Antibody Fv variants against an HMA domain-containing protein

The target is an HMA domain-containing protein from Actinomycetota: MAVLQETIRVTGMRCERCVGRLAVALRGHEGLESATANLIGDVTLAWDEERTSREALLAALARAVFREASGASLVRE

The starting Fv, with VH and VL each numbered sequentially: VH: EVQLVQSGAEVKKPGSSVKVSCKASGGTFRSDAISWVRQAPGQGLEWMGGILLILNYENYAQKFQGRVTITADESTSTAYMELSSLRSEDTAVYYCARVFPDPGYYILSWGQGTLVTVSS VL: NFMLTQPHSVSESPGKTVTISCTRSSGSITSNDVYWYQQRPGSAPTTVIYRGDKRASGVPDRFSGSIDSSSNSASLTISGLKTEDEADYYCQSDEDNSSHLVFGGGTKLTVL

The two are predicted to dock like this:
Amino acid sequence: MAVLQETIRVTGMRCERCVGRLAVALRGHEGLESATANLIGDVTLAWDEERTSREALLAALARAVFREASGASLVRE
Amino acid sequence: EVQLVQSGAEVKKPGSSVKVSCKASGGTFRSDAISWVRQAPGQGLEWMGGILLILNYENYAQKFQGRVTITADESTSTAYMELSSLRSEDTAVYYCARVFPDPGYYILSWGQGTLVTVSS
Amino acid sequence: NFMLTQPHSVSESPGKTVTISCTRSSGSITSNDVYWYQQRPGSAPTTVIYRGDKRASGVPDRFSGSIDSSSNSASLTISGLKTEDEADYYCQSDEDNSSHLVFGGGTKLTVL
């Protein structure tokens, strides 16, 4: 099992209520191992690359109106 | 559906701490939020704070800031609320509530309540 | 911050209809969803109405919720009142732009 980790800066994070929307966007996402976020919009995701992908996670976020901003980086662990 | 079972009643002295547990059964613990609400004798419901489990994101009512800590253990499907520096006015029934957090904070179910009595 | 104001108590006879109000002190009642809880003596609260007007599972049709923008209030209406409806009722909403829950002060319903 290879777990990738990345912190992605997203737009759409404006207040504490957005944290609930983010939680729902990630709810039940198979292969997602962990997630954290702050109110600036930094979302740190860890996922099993055999069960999901960066692209699938970004699509889930986009459906909840969270869009990747410039400055995102990949951190492999 | 999802049932919340809380730890038993406690009697505490002023200045001590209490830690109440809330165990979820029925399967989707990580996907939800847990809120803590207390009710003093003869009084209404008072929100204390909560945790969004998938994000491990905690939020607290201003009144309790610095005295309450809410945590969760995903492996046992258990949330905890710890209240420190207890006073007699902290005597209350403490409820946990399972919350669906979108678009507002929607309570799906309540625990049975835990009576905490603070007396000398 | 806002408050939700409920009457302290209401009473009515079996078979009649009662309405419990929940008035928001500042900002609009429509800004956030409103929820209603029933609490019988010695028991935990249970959800009766969610999102203003939707009944929770297992709640009889005689319970209904509504929103009135002109009076800035929500209402819980119980028709065909039964003695088992005697309980405390709380409305709840959340603060604008936060995850904080706001409860009304509660209303004691007595069925005579």

All structures and outcomes here are computed, so each verdict reflects a predicted interface and not a laboratory measurement.

What does VH P103→W, in CDR-H3, do to the starting design, the initial reference? The candidate ranks lower. In the reference, the proline's backbone hydrogen-bonds to target R17, while the tryptophan variant cannot be placed reliably. Proline's rigidity may help shape the loop for that bond.

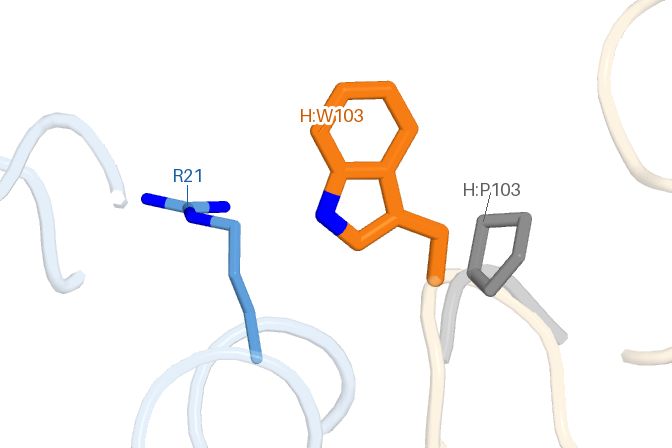
VH P103→W is shown with target R21, with the old side chain gray, the new one orange and the target blue. Dashes in these pictures mark polar contacts in a single prediction; the discussion ignores those that don't recur across predictions.

How does the charge reversal VL D96→K, in CDR-L3, fare? The ranking is essentially unchanged, and the reference stays. Aspartate only grazes target R17, and lysine finds no lasting contact. VL D33 gains a salt bridge to R17, without an evident net benefit.

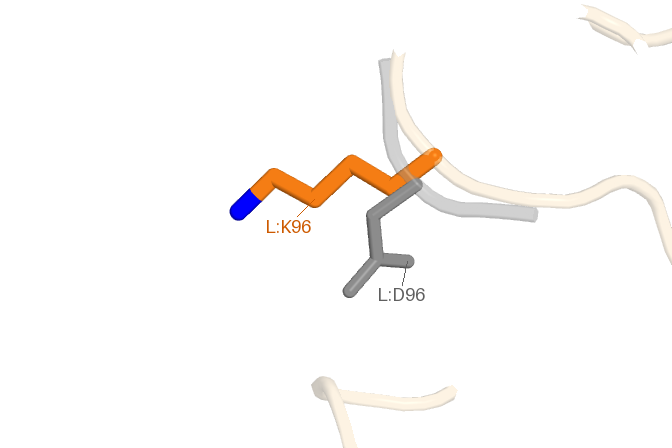
VL D96→K is shown, with no target residue near enough to draw.

What follows from VH I54→E, in CDR-H2? The calculation disfavors it. Isoleucine rests against target A23 and L26 on a helix, and with glutamate the binding arrangement is uncertain. A charged group probably suits this nonpolar patch poorly.

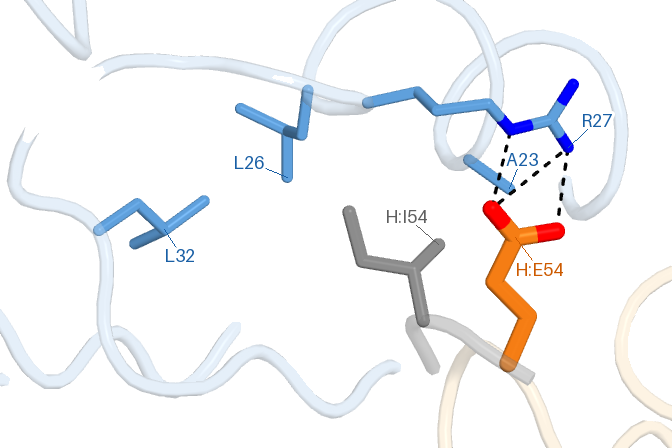
VH I54→E appears with target A23, L26, R27 and L32.

Where does VL N97→S, in CDR-L3, rank? It falls below the reference. Asparagine lies against target C15, and the shorter serine may not reach as far, though the variant's model is too uncertain to confirm this.

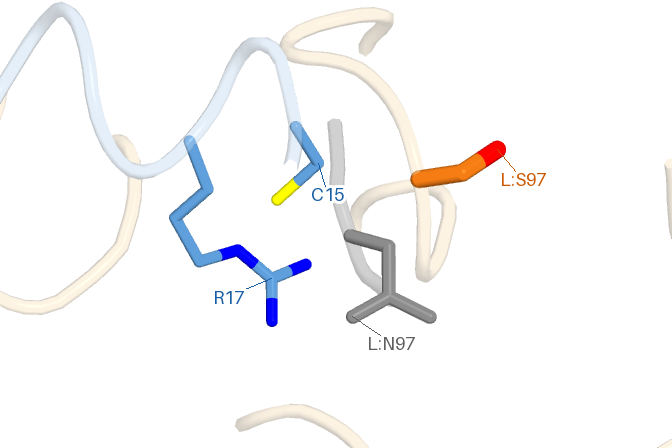
VL N97→S is drawn with target C15 and R17.

How does the interface respond to VH L55→T, in CDR-H2? The modelled interface deteriorates. Leucine spans target V19, L22 and A23 on the helix and A35 and T36 on a strand. The threonine variant has no dependable placement, and its smaller, more polar side chain probably fills this space less well.

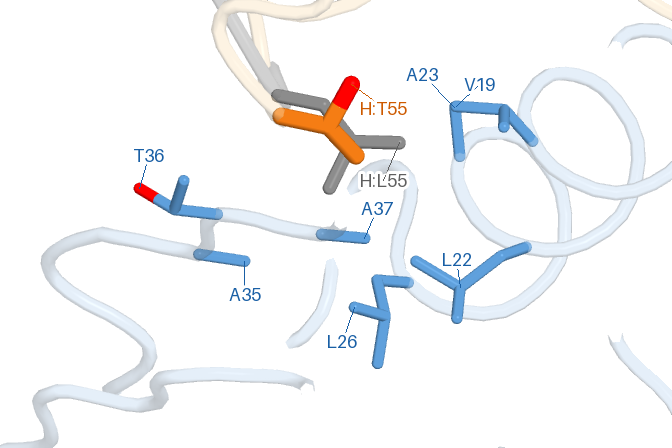
VH L55→T is shown among target V19, L22, A23, L26, A35, T36 and A37.

What is the effect of VH Y57→I, also in CDR-H2? This candidate ranks lower. Tyrosine hydrogen-bonds to target E16 and leans on V19. The new contacts are unresolved, but isoleucine lacks both the hydroxyl and the ring, a plausible reason for the drop.

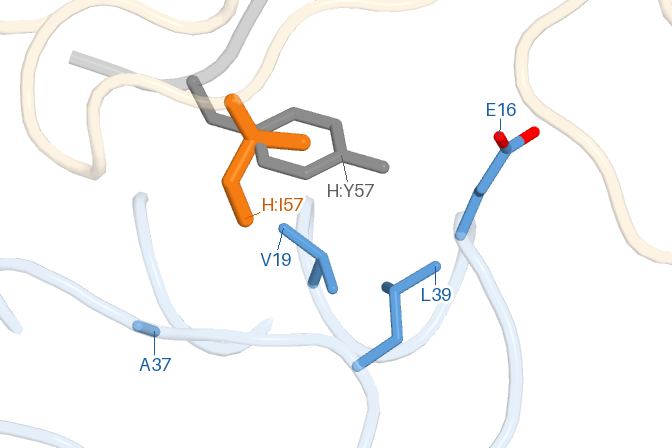
VH Y57→I appears with target E16, V19, A37 and L39.

What happens with VH F100→L / VH P103→D, both in CDR-H3? The pair is disfavored. In the reference, phenylalanine lies against target V24 and R27, and the proline backbone bonds to R17. No trustworthy complex emerges for the variant, and the loss cannot be assigned to either edit alone.

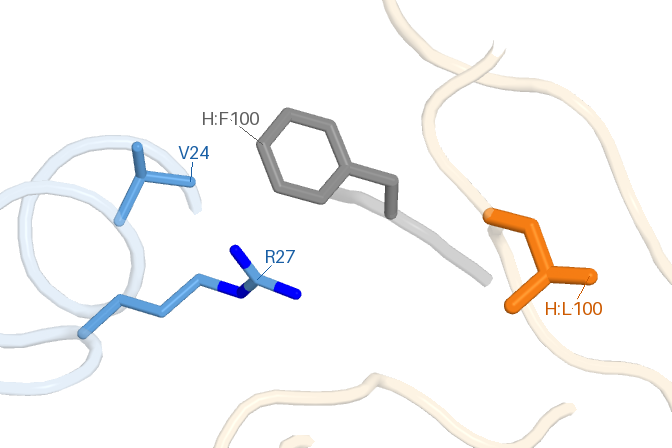
VH F100→L is shown with target V24 and R27, with the variant laid onto the earlier design's pose.

How does VL S98→L, in CDR-L3, compare with the reference? It ranks lower. Serine only brushes target E16 and R17, and the leucine variant's position on the target is unclear, so the contacts do not explain the result.

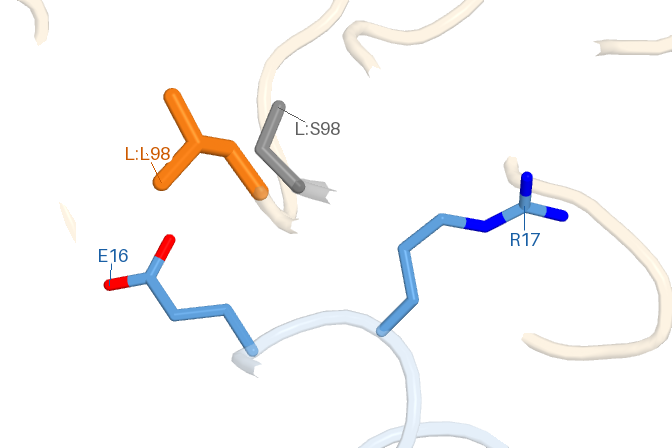
VL S98→L is drawn with target E16 and R17.

What does the calculation make of VH I54→Q? The edit is disfavored, and isoleucine's fit against target A23 and L26 gives way to an uncertain arrangement. Since neutral glutamine loses ground as glutamate does, the likely problem is lost hydrophobic packing and not charge alone.

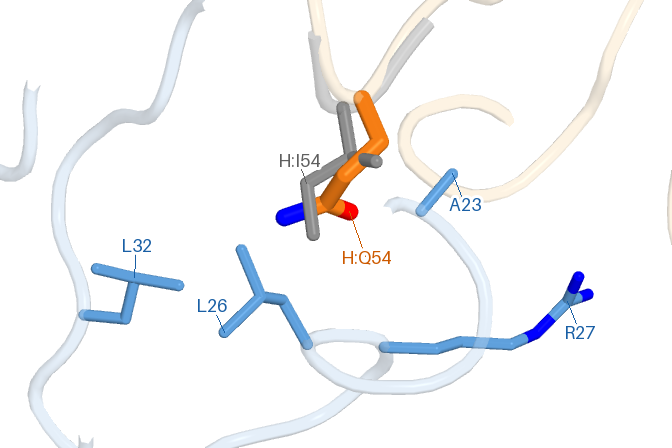
VH I54→Q appears with target A23, L26, R27 and L32.

What comes of VL S98→E? The modelled interface deteriorates. Serine's marginal contact with target E16 and R17 offers little explanation, and the variant is not reliably placed. With leucine and glutamate both disfavored, the loop may prefer a small residue here.

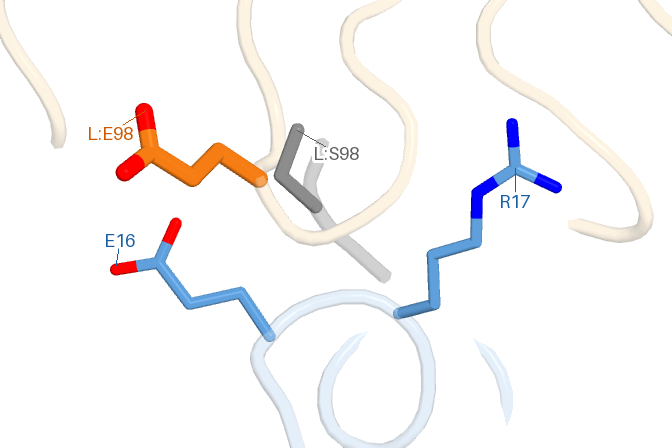
VL S98→E is shown with target E16 and R17.

How does VH F100→E, in CDR-H3, fare? It ranks far higher and becomes the reference. Where phenylalanine lay against target V24 and R27, glutamate forms a salt bridge with R27. That arginine gives up its hydrogen bond to the VH S31 backbone and its salt bridge to VH D32, but it also no longer sits close to the like charge of VH R98. A better-placed counter-charge and relief of that repulsion probably account for the gain.

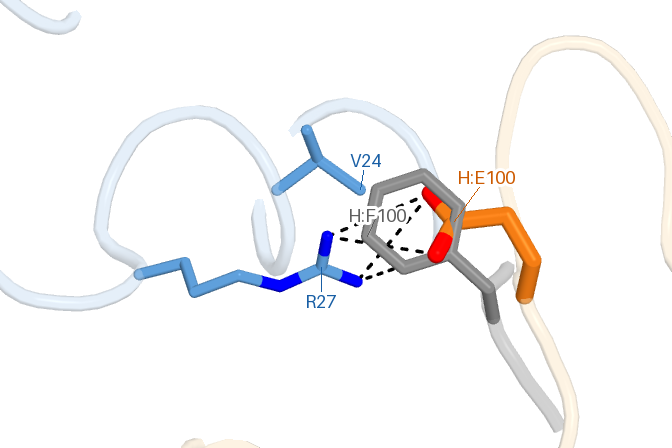
VH F100→E is drawn with target V24 and R27.

What does VH S31→Y / VL D96→E, in CDR-H1 and CDR-L3, do to this reference? The modelled interface improves, and both edits are carried forward. Tyrosine extends serine's contact with target R27 to G28, while the longer glutamate settles against R17, which aspartate only grazed. VL S99 gains contact with target E16 and a hydrogen bond to the R17 backbone. In exchange, VH I54 loses target L26, VH L55 loses V19, and the VL E95 backbone loses its bond to R17. Greater reach may help at either site, but neither edit is tested alone.

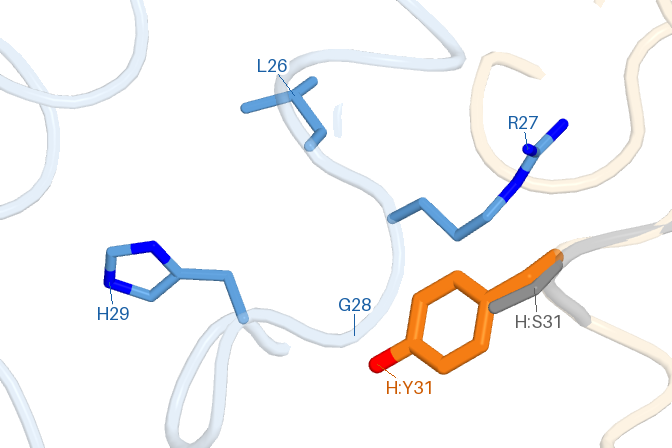
VH S31→Y appears with target L26, R27, G28 and H29.

Where does VH Y31→I / VL S98→F rank? It comes out far lower, and the reference stands. Isoleucine keeps none of tyrosine's steady contact with target R27 and G28, and phenylalanine merely skims E16 and R17, much as serine skimmed E16. VH R30 loses its hydrogen bonds to the backbone of target L32 and E33, and VH Y105 leaves G20, although VH D32 regains its salt bridge to R17 and VH L55 returns to V19. A loosened CDR-H1 may be responsible, but so may bulk at VL 98, where larger residues are disfavored on their own.

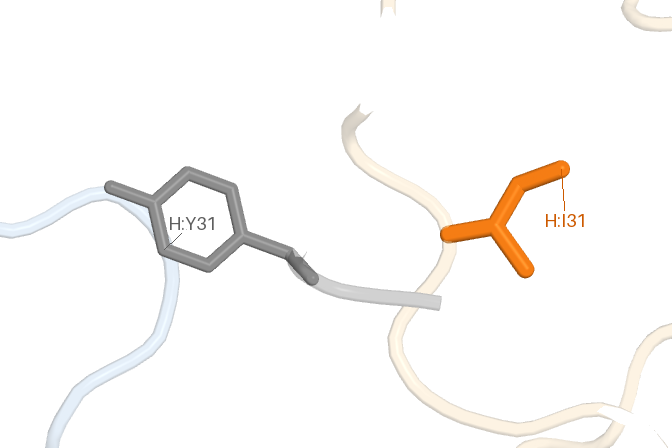
VH Y31→I is shown with the old binder laid onto the new pose and no target residue near enough to draw.

What results from VH R30→L / VL D33→N, in CDR-H1 and CDR-L1? The calculation strongly disfavors the pair, and neither edit is kept. Arginine hydrogen-bonds to the backbone of target L32 and E33, and aspartate forms a salt bridge with R17, whereas neither replacement holds a steady contact. VL S99 also loses its bond to the R17 backbone. Added packing of VH L55 against target V19 and VL N97 against C15 apparently cannot offset these polar losses, though each edit's share is unknown.

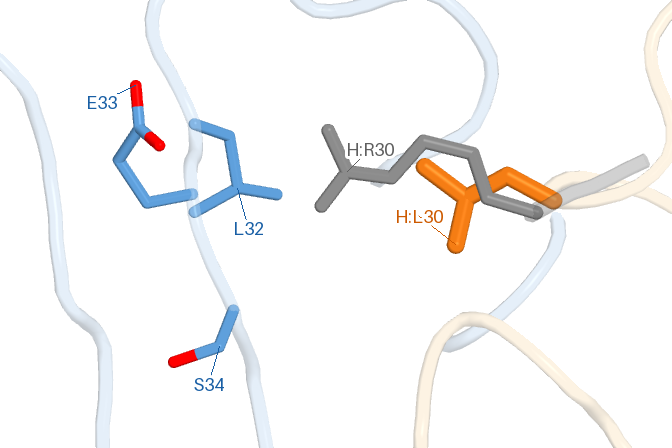
VH R30→L is drawn with target L32, E33 and S34.

How does VH Y31→D, in CDR-H1, compare? It is favored and becomes the reference. Aspartate stays against target R27 and replaces tyrosine's packing at G28 with a hydrogen bond to that residue's backbone, while VH I54 recovers its contact with L26. The ring thus seems dispensable, and a short hydrogen-bond acceptor, perhaps helped by its negative charge beside R27, appears to suit this target loop.

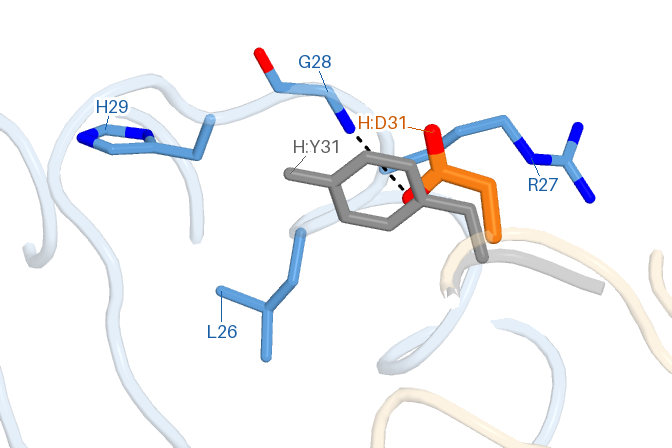
VH Y31→D appears with target L26, R27, G28 and H29.

The best design overall carries VH S31→D / VH F100→E / VL D96→E, ranks far above the start and has a confidently predicted interface: VH: EVQLVQSGAEVKKPGSSVKVSCKASGGTFRDDAISWVRQAPGQGLEWMGGILLILNYENYAQKFQGRVTITADESTSTAYMELSSLRSEDTAVYYCARVEPDPGYYILSWGQGTLVTVSS VL: NFMLTQPHSVSESPGKTVTISCTRSSGSITSNDVYWYQQRPGSAPTTVIYRGDKRASGVPDRFSGSIDSSSNSASLTISGLKTEDEADYYCQSDEENSSHLVFGGGTKLTVL

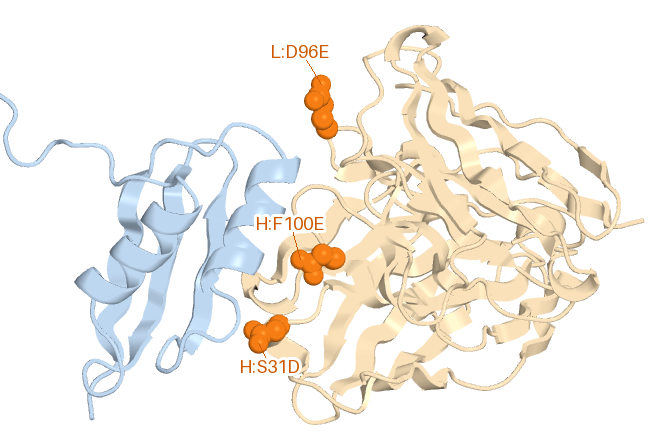
The whole final complex is shown with the target pale blue, the binder pale orange and the side chains that differ from the start as orange spheres.

Against this target, the predictions favor acidic partners for target R27 and R17, with hydrophobic packing between them. The clearest gain comes from glutamate at VH 100, paired with R27. Nearby, aspartate at VH 31 and arginine at VH 30 hydrogen-bond to the target backbone at G28 and L32. Target R17 forms salt bridges with VL D33 and VL D94 and lies against VL E96, although the edits at VH 30 and VL 33, and glutamate at VL 96, are tested only in pairs.

In the middle, the predictions favor hydrophobic VH I54 and VH L55 against the patch around target L22, A23 and L26, and tyrosine at VH 57 to reach both E16 and V19. They also favor keeping proline at VH 103, asparagine at VL 97 and a small serine at VL 98. They argue against polar replacements at VH 54 and VH 55, larger side chains at VL 98, and jointly removing the charges of VH R30 and VL D33.